# Shaping a minibinder against a GIY-YIG domain protein

The target is a GIY-YIG domain-containing protein from Bacteria candidate phyla: MYYVYILFSKKDGNLYIGYTNDLKRRLREHKSGQSIATRNRLPLLLIHYESYLKWSDAKRREKFLKGGKGRAEFKIQLQDILRELGYKHL

The starting binder has 65 residues: MKIKTKVEDANGYRAVMHELEDGSTAEFVFDIKTNELVDGENAVSIDAEEFSFLEERAFEIVASQ

Backbone model:
Amino acid sequence: MYYVYILFSKKDGNLYIGYTNDLKRRLREHKSGQSIATRNRLPLLLIHYESYLKWSDAKRREKFLKGGKGRAEFKIQLQDILRELGYKHL
Amino acid sequence: MKIKTKVEDANGYRAVMHELEDGSTAEFVFDIKTNELVDGENAVSIDAEEFSFLEERAFEIVASQ
Repeated sequence: MYYVYILFSKKDGNLYIGYTNDLKRRLREHKSGQSIATRNRLPLLLIHYESYLKWSDAKRREKFLKGGKGRAEFKIQLQDILRELGYKHL
Repeated sequence: MKIKTKVEDANGYRAVMHELEDGSTAEFVFDIKTNELVDGENAVSIDAEEFSFLEERAFEIVASQ
């Protein structure tokens, strides 16, 4: 299984989109400060994940979510949690 | 585009992180034994075209290791 996920940083109010082959390991790494990209943006909240059997499908999904249509899609899909968290780019 | 790149190895993985001038980041993590990409992540402000460029850059860096 391969995963696409969205994190919200309570420190900077930004979203981070990623993919991984092991979601539990990757989340543990983020929370423990092992990720260069996110160690200074803790605490991080997982607000969404999706699973795929193929790595290429997960990677394609993650790239889609970074585009204009993908951003519009997840803002609607996740509107309640994003509003609760105060995400600025709704 | 000015990019700062950091590479860290830990627990059998190699992480390549790019930081852009606006402070946004993209990270790519490779299994050291296989050089396969196992994780990718970026701030949503980085668009798909920039992400693809940064991904290619990360593969080049790992290949030169």

The binder's fourth strand and the following loop pair, backbone to backbone, with target residues L15 to N21. Other binder strands meet the target's helical R25 and R26 and its S35–R41 loop, while the binder's helix faces target K59 and K66.

All structures and binding effects here come from computation, not experiment. Each variant is compared with the reference, the best design so far. Residues are the binder's unless identified as the target's.

## 1. E27W

What happens when tryptophan replaces a glutamate in the third strand?

Prediction: Computed affinity decreases. E27 forms a salt bridge with target R26 and hydrogen bonds with target S35 and the I36 backbone. Bulky, neutral tryptophan probably cannot reproduce these bonds, although the variant cannot be placed reliably on the target.

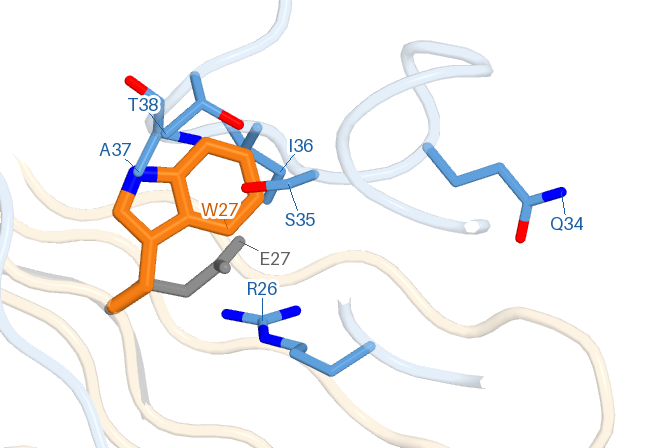
E27W is overlaid on the reference pose, with the old side chain gray, the new one orange, and target residues including R26 and S35 blue. Only one of the repeated predictions is pictured each time, with dashes for its possible hydrogen bonds; the description keeps to bonds found in a majority of the models.

## 2. S45T, I46V, D47A, F51Y

How do three loop substitutions fare alongside a tyrosine in the helix?

Prediction: The variant underperforms in silico. In the reference, the three loop residues make little or no contact, while F51 rests against target K66. The variant's binding geometry is uncertain, leaving the cause unresolved.

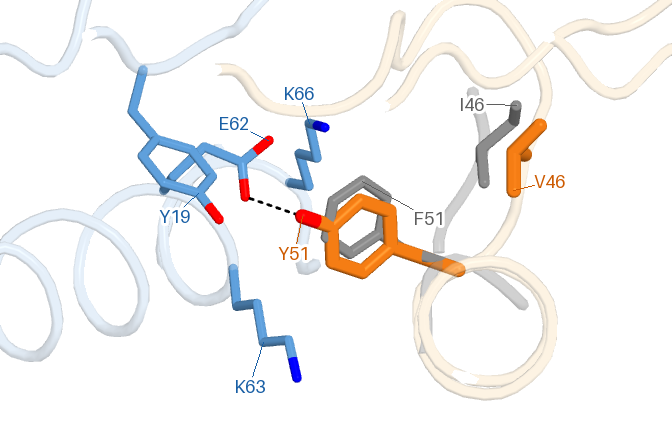
F51Y and I46V appear with target Y19, E62, K63 and K66.

## 3. G40S

What does a small hydroxyl side chain do in the pairing strand?

Prediction: G40S is predicted to strengthen binding and enters the reference. Serine keeps the backbone hydrogen bond to target Y19 and adds a bond to target E62. That bond, perhaps with a less flexible strand, seems to outweigh lost packing at L37 and E41.

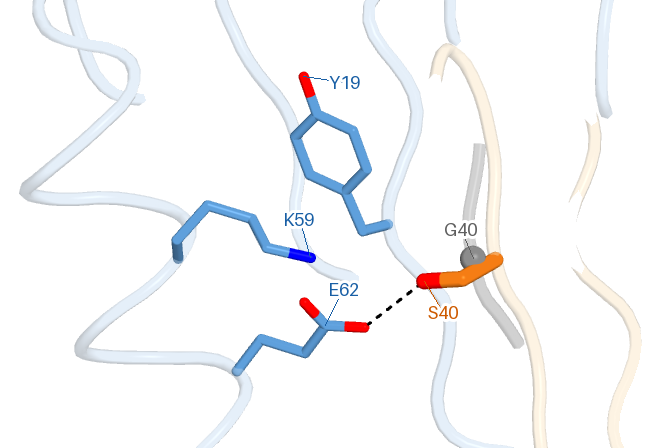
G40S is shown beside target Y19, K59 and E62.

## 4. N42S, V44E, E55Y

What follows from changing the pairing strand, loop and helix together?

Prediction: Modelled affinity increases greatly, and all three substitutions carry forward. S42 preserves asparagine's hydrogen bonds to target I17 and K66. E44 trades valine's packing against target R71 and F74 for hydrogen bonds to target Y87 and the L15 backbone. Y55 gives up the salt bridge to target K59, which now bonds to S40. No single substitution can be credited.

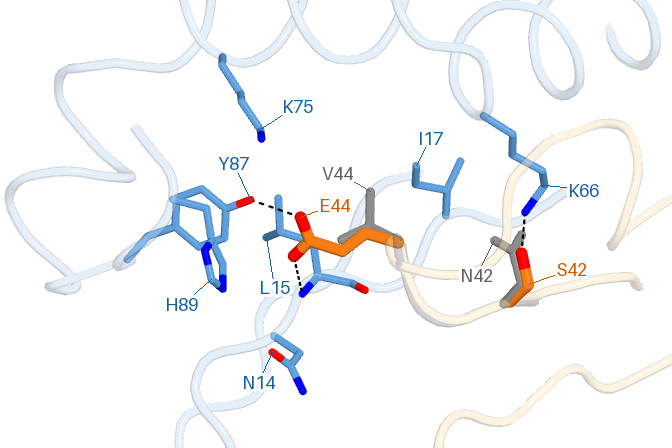
V44E and N42S are drawn with target L15, I17, K66 and Y87.

## 5. E8A, E27I, F51N

Suppose two strand glutamates become nonpolar and a helix phenylalanine becomes polar?

Prediction: The calculation strongly disfavors this variant and finds no dependable placement. The substitutions remove the charges that pair with target R39 and R26, along with the ring lying against target E62 and K66. Any of these losses could contribute.

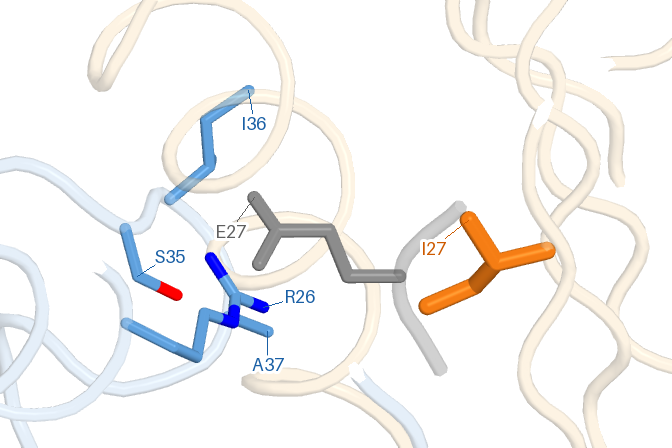
E27I is overlaid on the reference pose near target R26, S35, I36 and A37.

## 6. K6R, E8L, D47P

How does the binder respond to two first-strand substitutions and a loop proline?

Prediction: Expected affinity decreases. L8 still touches target I36 but loses the salt bridge to target R39, and R6 only grazes the isoleucine that K6 rested against. P47 stays peripheral. E27 also loses a hydrogen bond, suggesting a looser hold on the target's loop.

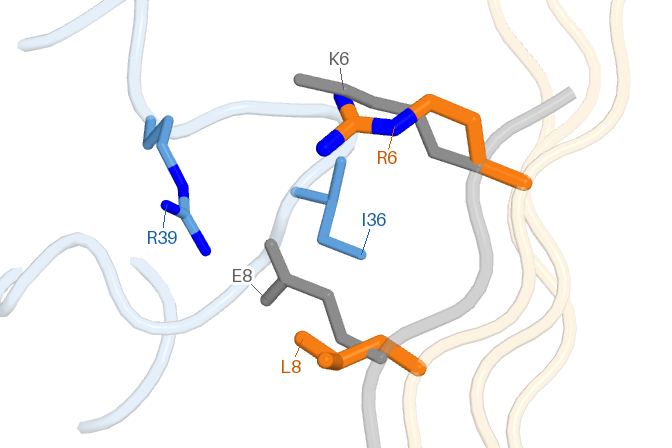
E8L and K6R appear beside target I36 and R39.

## 7. V29D, E44V

What if the third strand gains an acid while the loop gives one up?

Prediction: The pair outperforms the reference in silico and replaces it. D29 forms a salt bridge with target R26, which valine hardly reached, despite lying near the target's negative E29. V44 loses the bond to target Y87 but regains packing against target R71 and F74. Either change could account for the gain.

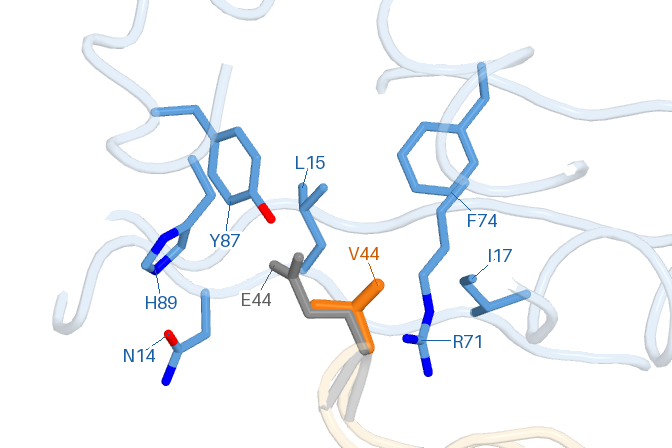
E44V is shown with target L15, R71, F74 and Y87.

## 8. D29V, S42A, A48S, A63K

Where do two nonpolar strand substitutions and two polar helix substitutions lead?

Prediction: Together they are predicted to weaken binding. V29 forfeits the salt bridge to target R26, and A42 lacks the hydroxyl that bonded to target K66. S48 adds contact with target K63, while the binder's K63 makes no lasting contact. The lost polar bonds are a plausible cause.

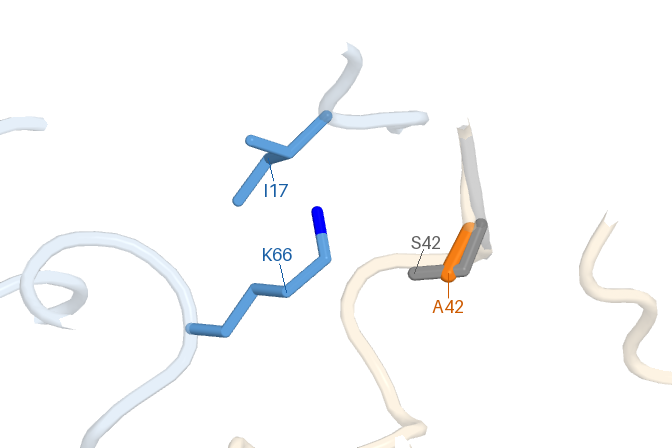
S42A is drawn beside target I17 and K66.

## 9. E8F, D29V, A48E

What about replacing two strand acids with hydrophobic residues and adding an acid to the helix?

Prediction: This combination is disfavored by the calculation. F8 retains contact with target I36 and E48 reaches target K63, but the salt bridges from positions 8 and 29 disappear. E27 also loses its bonds to the target's loop backbone, so the added packing apparently falls short.

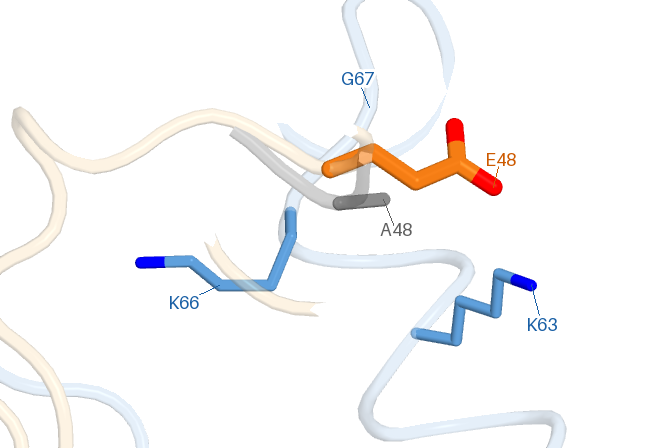
A48E appears with target K63, K66 and G67.

## 10. E27R

What does reversing the charge at position 27 do?

Prediction: Computed affinity decreases sharply. Arginine still bonds to target S35, but it sets a positive charge beside target R26 and loses the bonds to the target's I36 and A37 backbone. E8's salt bridge also breaks. This site appears to need a negatively charged hydrogen-bond acceptor.

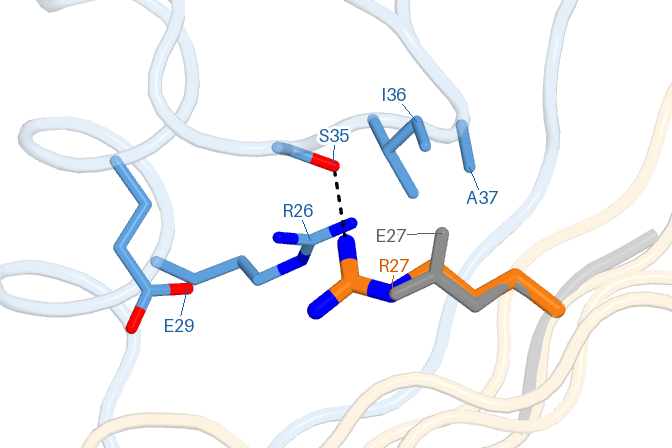
E27R is shown among target R26, E29, S35, I36 and A37.

## 11. S40G, S42G, Y55E

How do two glycines in the pairing strand fare with a glutamate in the helix?

Prediction: They underperform in silico. Strand pairing persists, G42 bonds to target K66 through its backbone, and E55 engages target Y19 and K59. However, position 40 loses its bond to target E62, and glycine's flexibility may make the strand costlier to order.

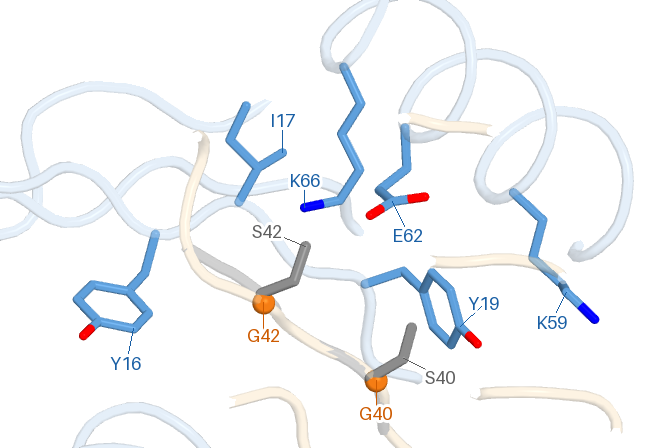
S40G and S42G are drawn with target I17, Y19, E62 and K66.

## 12. Y55E

What does Y55E do alone?

Prediction: Modelled affinity is essentially unchanged, so the reference keeps Y55. Glutamate forms a salt bridge with target K59 where tyrosine had no stable partner. The cost of shedding water from both charges may offset their attraction. This points to the glycines as the liability in variant 11.

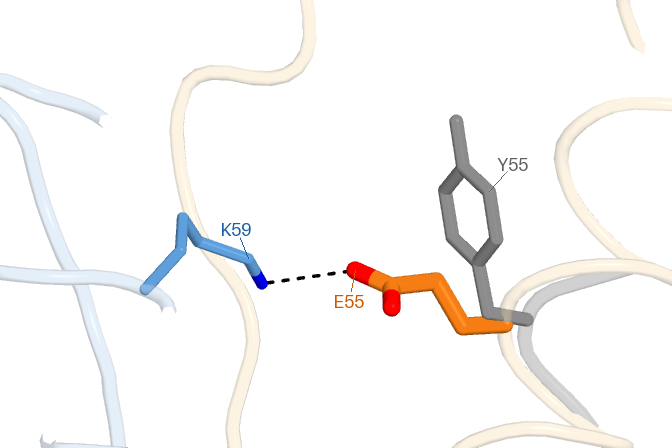
Y55E appears beside target K59.

## 13. M17F, E27W, I46D, D47E

What comes of two aromatic strand substitutions and two acidic loop substitutions?

Prediction: Binding is predicted to weaken greatly, and no trustworthy bound arrangement emerges. In the reference, M17 lies against target I36 and A37, E27 bonds to that same loop, and I46 and D47 only skim the target. E27W is a likely contributor, given variant 1, but the others may add to it.

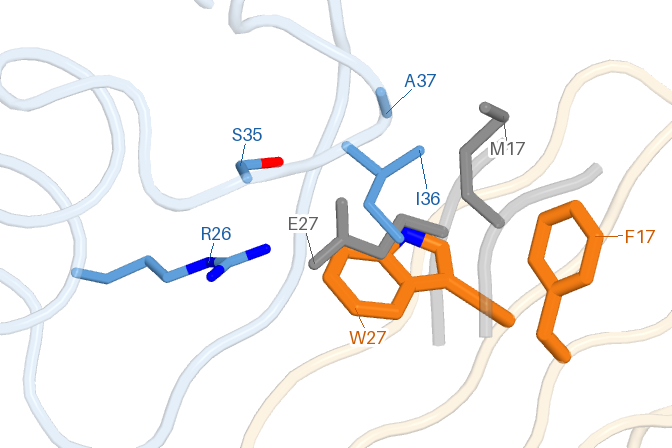
E27W and M17F are shown with target R26, S35, I36 and A37.

## 14. S40G

What if only position 40 returns to glycine?

Prediction: The calculation strongly disfavors it. Pairing with target Y19 survives, but the bond to target E62 goes, as does A48's backbone bond to target K66. This supports the role inferred for serine in variant 3. The contacts do not clearly explain why the penalty exceeds that of variant 11.

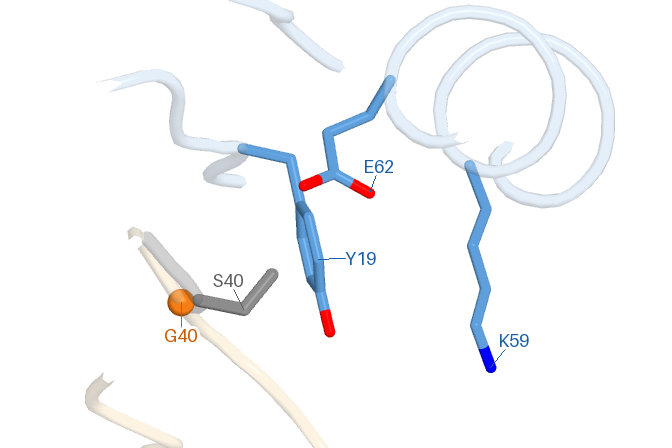
S40G is drawn near target Y19, K59 and E62.

## 15. D29V, E41M, S52D, Y55E

What happens when two strand acids turn hydrophobic and the helix gains two acids?

Prediction: Computed affinity increases, making this the reference. M41 exchanges glutamate's polar bonds to target Y5, R26 and S35 for packing against target Y5, L7, Y16, G18 and H30, a largely nonpolar and aromatic pocket that plausibly suits methionine. D52 forms a salt bridge with target K63, and E55 with target K59 and K63. Together these gains appear to outweigh the loss of D29's salt bridge, though their shares are unknown.

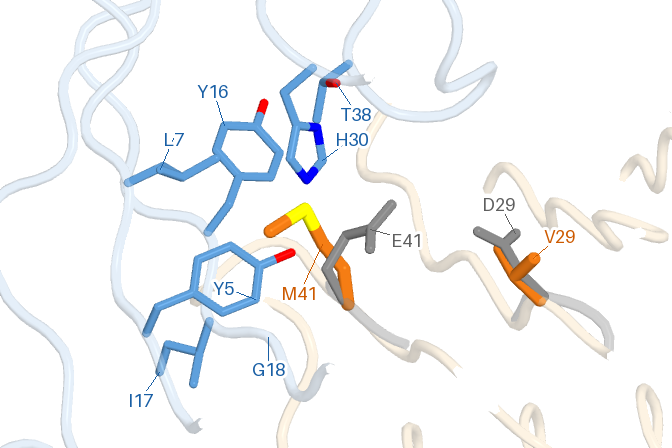
E41M and D29V appear with target Y5, L7, Y16, G18 and H30.

## 16. D39E, A48G, D52G

How does a longer acid in the pairing strand fare with two glycines in the helix?

Prediction: The variant underperforms markedly in silico. E39 keeps aspartate's bonds to target T20, R25 and R26. G48 loses packing against target K66, and G52 loses the salt bridge to target K63. Glycines may also destabilize the helix, although a cost from D39E cannot be excluded.

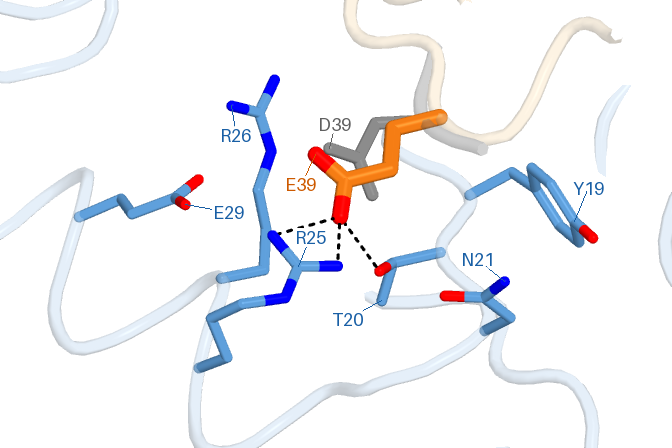
D39E is shown with target T20, R25, R26 and E29.

## What this target wants from a binder

The best design overall is variant 15: MKIKTKVEDANGYRAVMHELEDGSTAEFVFDIKTNELVDSMSAVSIDAEEFDFLEERAFEIVASQ

It carries G40S, E41M, N42S and S52D, with positions 29, 44 and 55 back at their original residues. The calculation favors it far above the start and models its interface confidently.

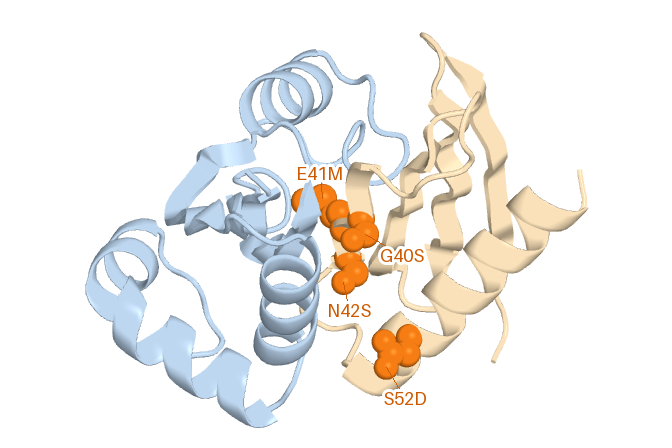
The whole complex shows the target in pale blue and the binder in pale orange, with side chains that differ from the start as orange spheres.

The predictions favor a binder whose residues 38 to 44 pair with the target's backbone. Single substitutions give the clearest support to serine at 40, reaching target E62, and glutamate at 27, linking target R26 to the target's S35–A37 loop.

Combined substitutions more tentatively favor a flexible hydrophobic residue at 41, a small hydroxyl at 42, and acids at 8 and 52 facing target R39 and K63. The best design also keeps D39 against target R25 and R26, V44 against target L15, and A48 and F51 against target K66. Position 55 accepts glutamate or tyrosine.

The predictions argue against tryptophan or a positive charge at 27, against glycine at 40 and, less certainly, against nonpolar residues at 8 or glycines in the contacting helix.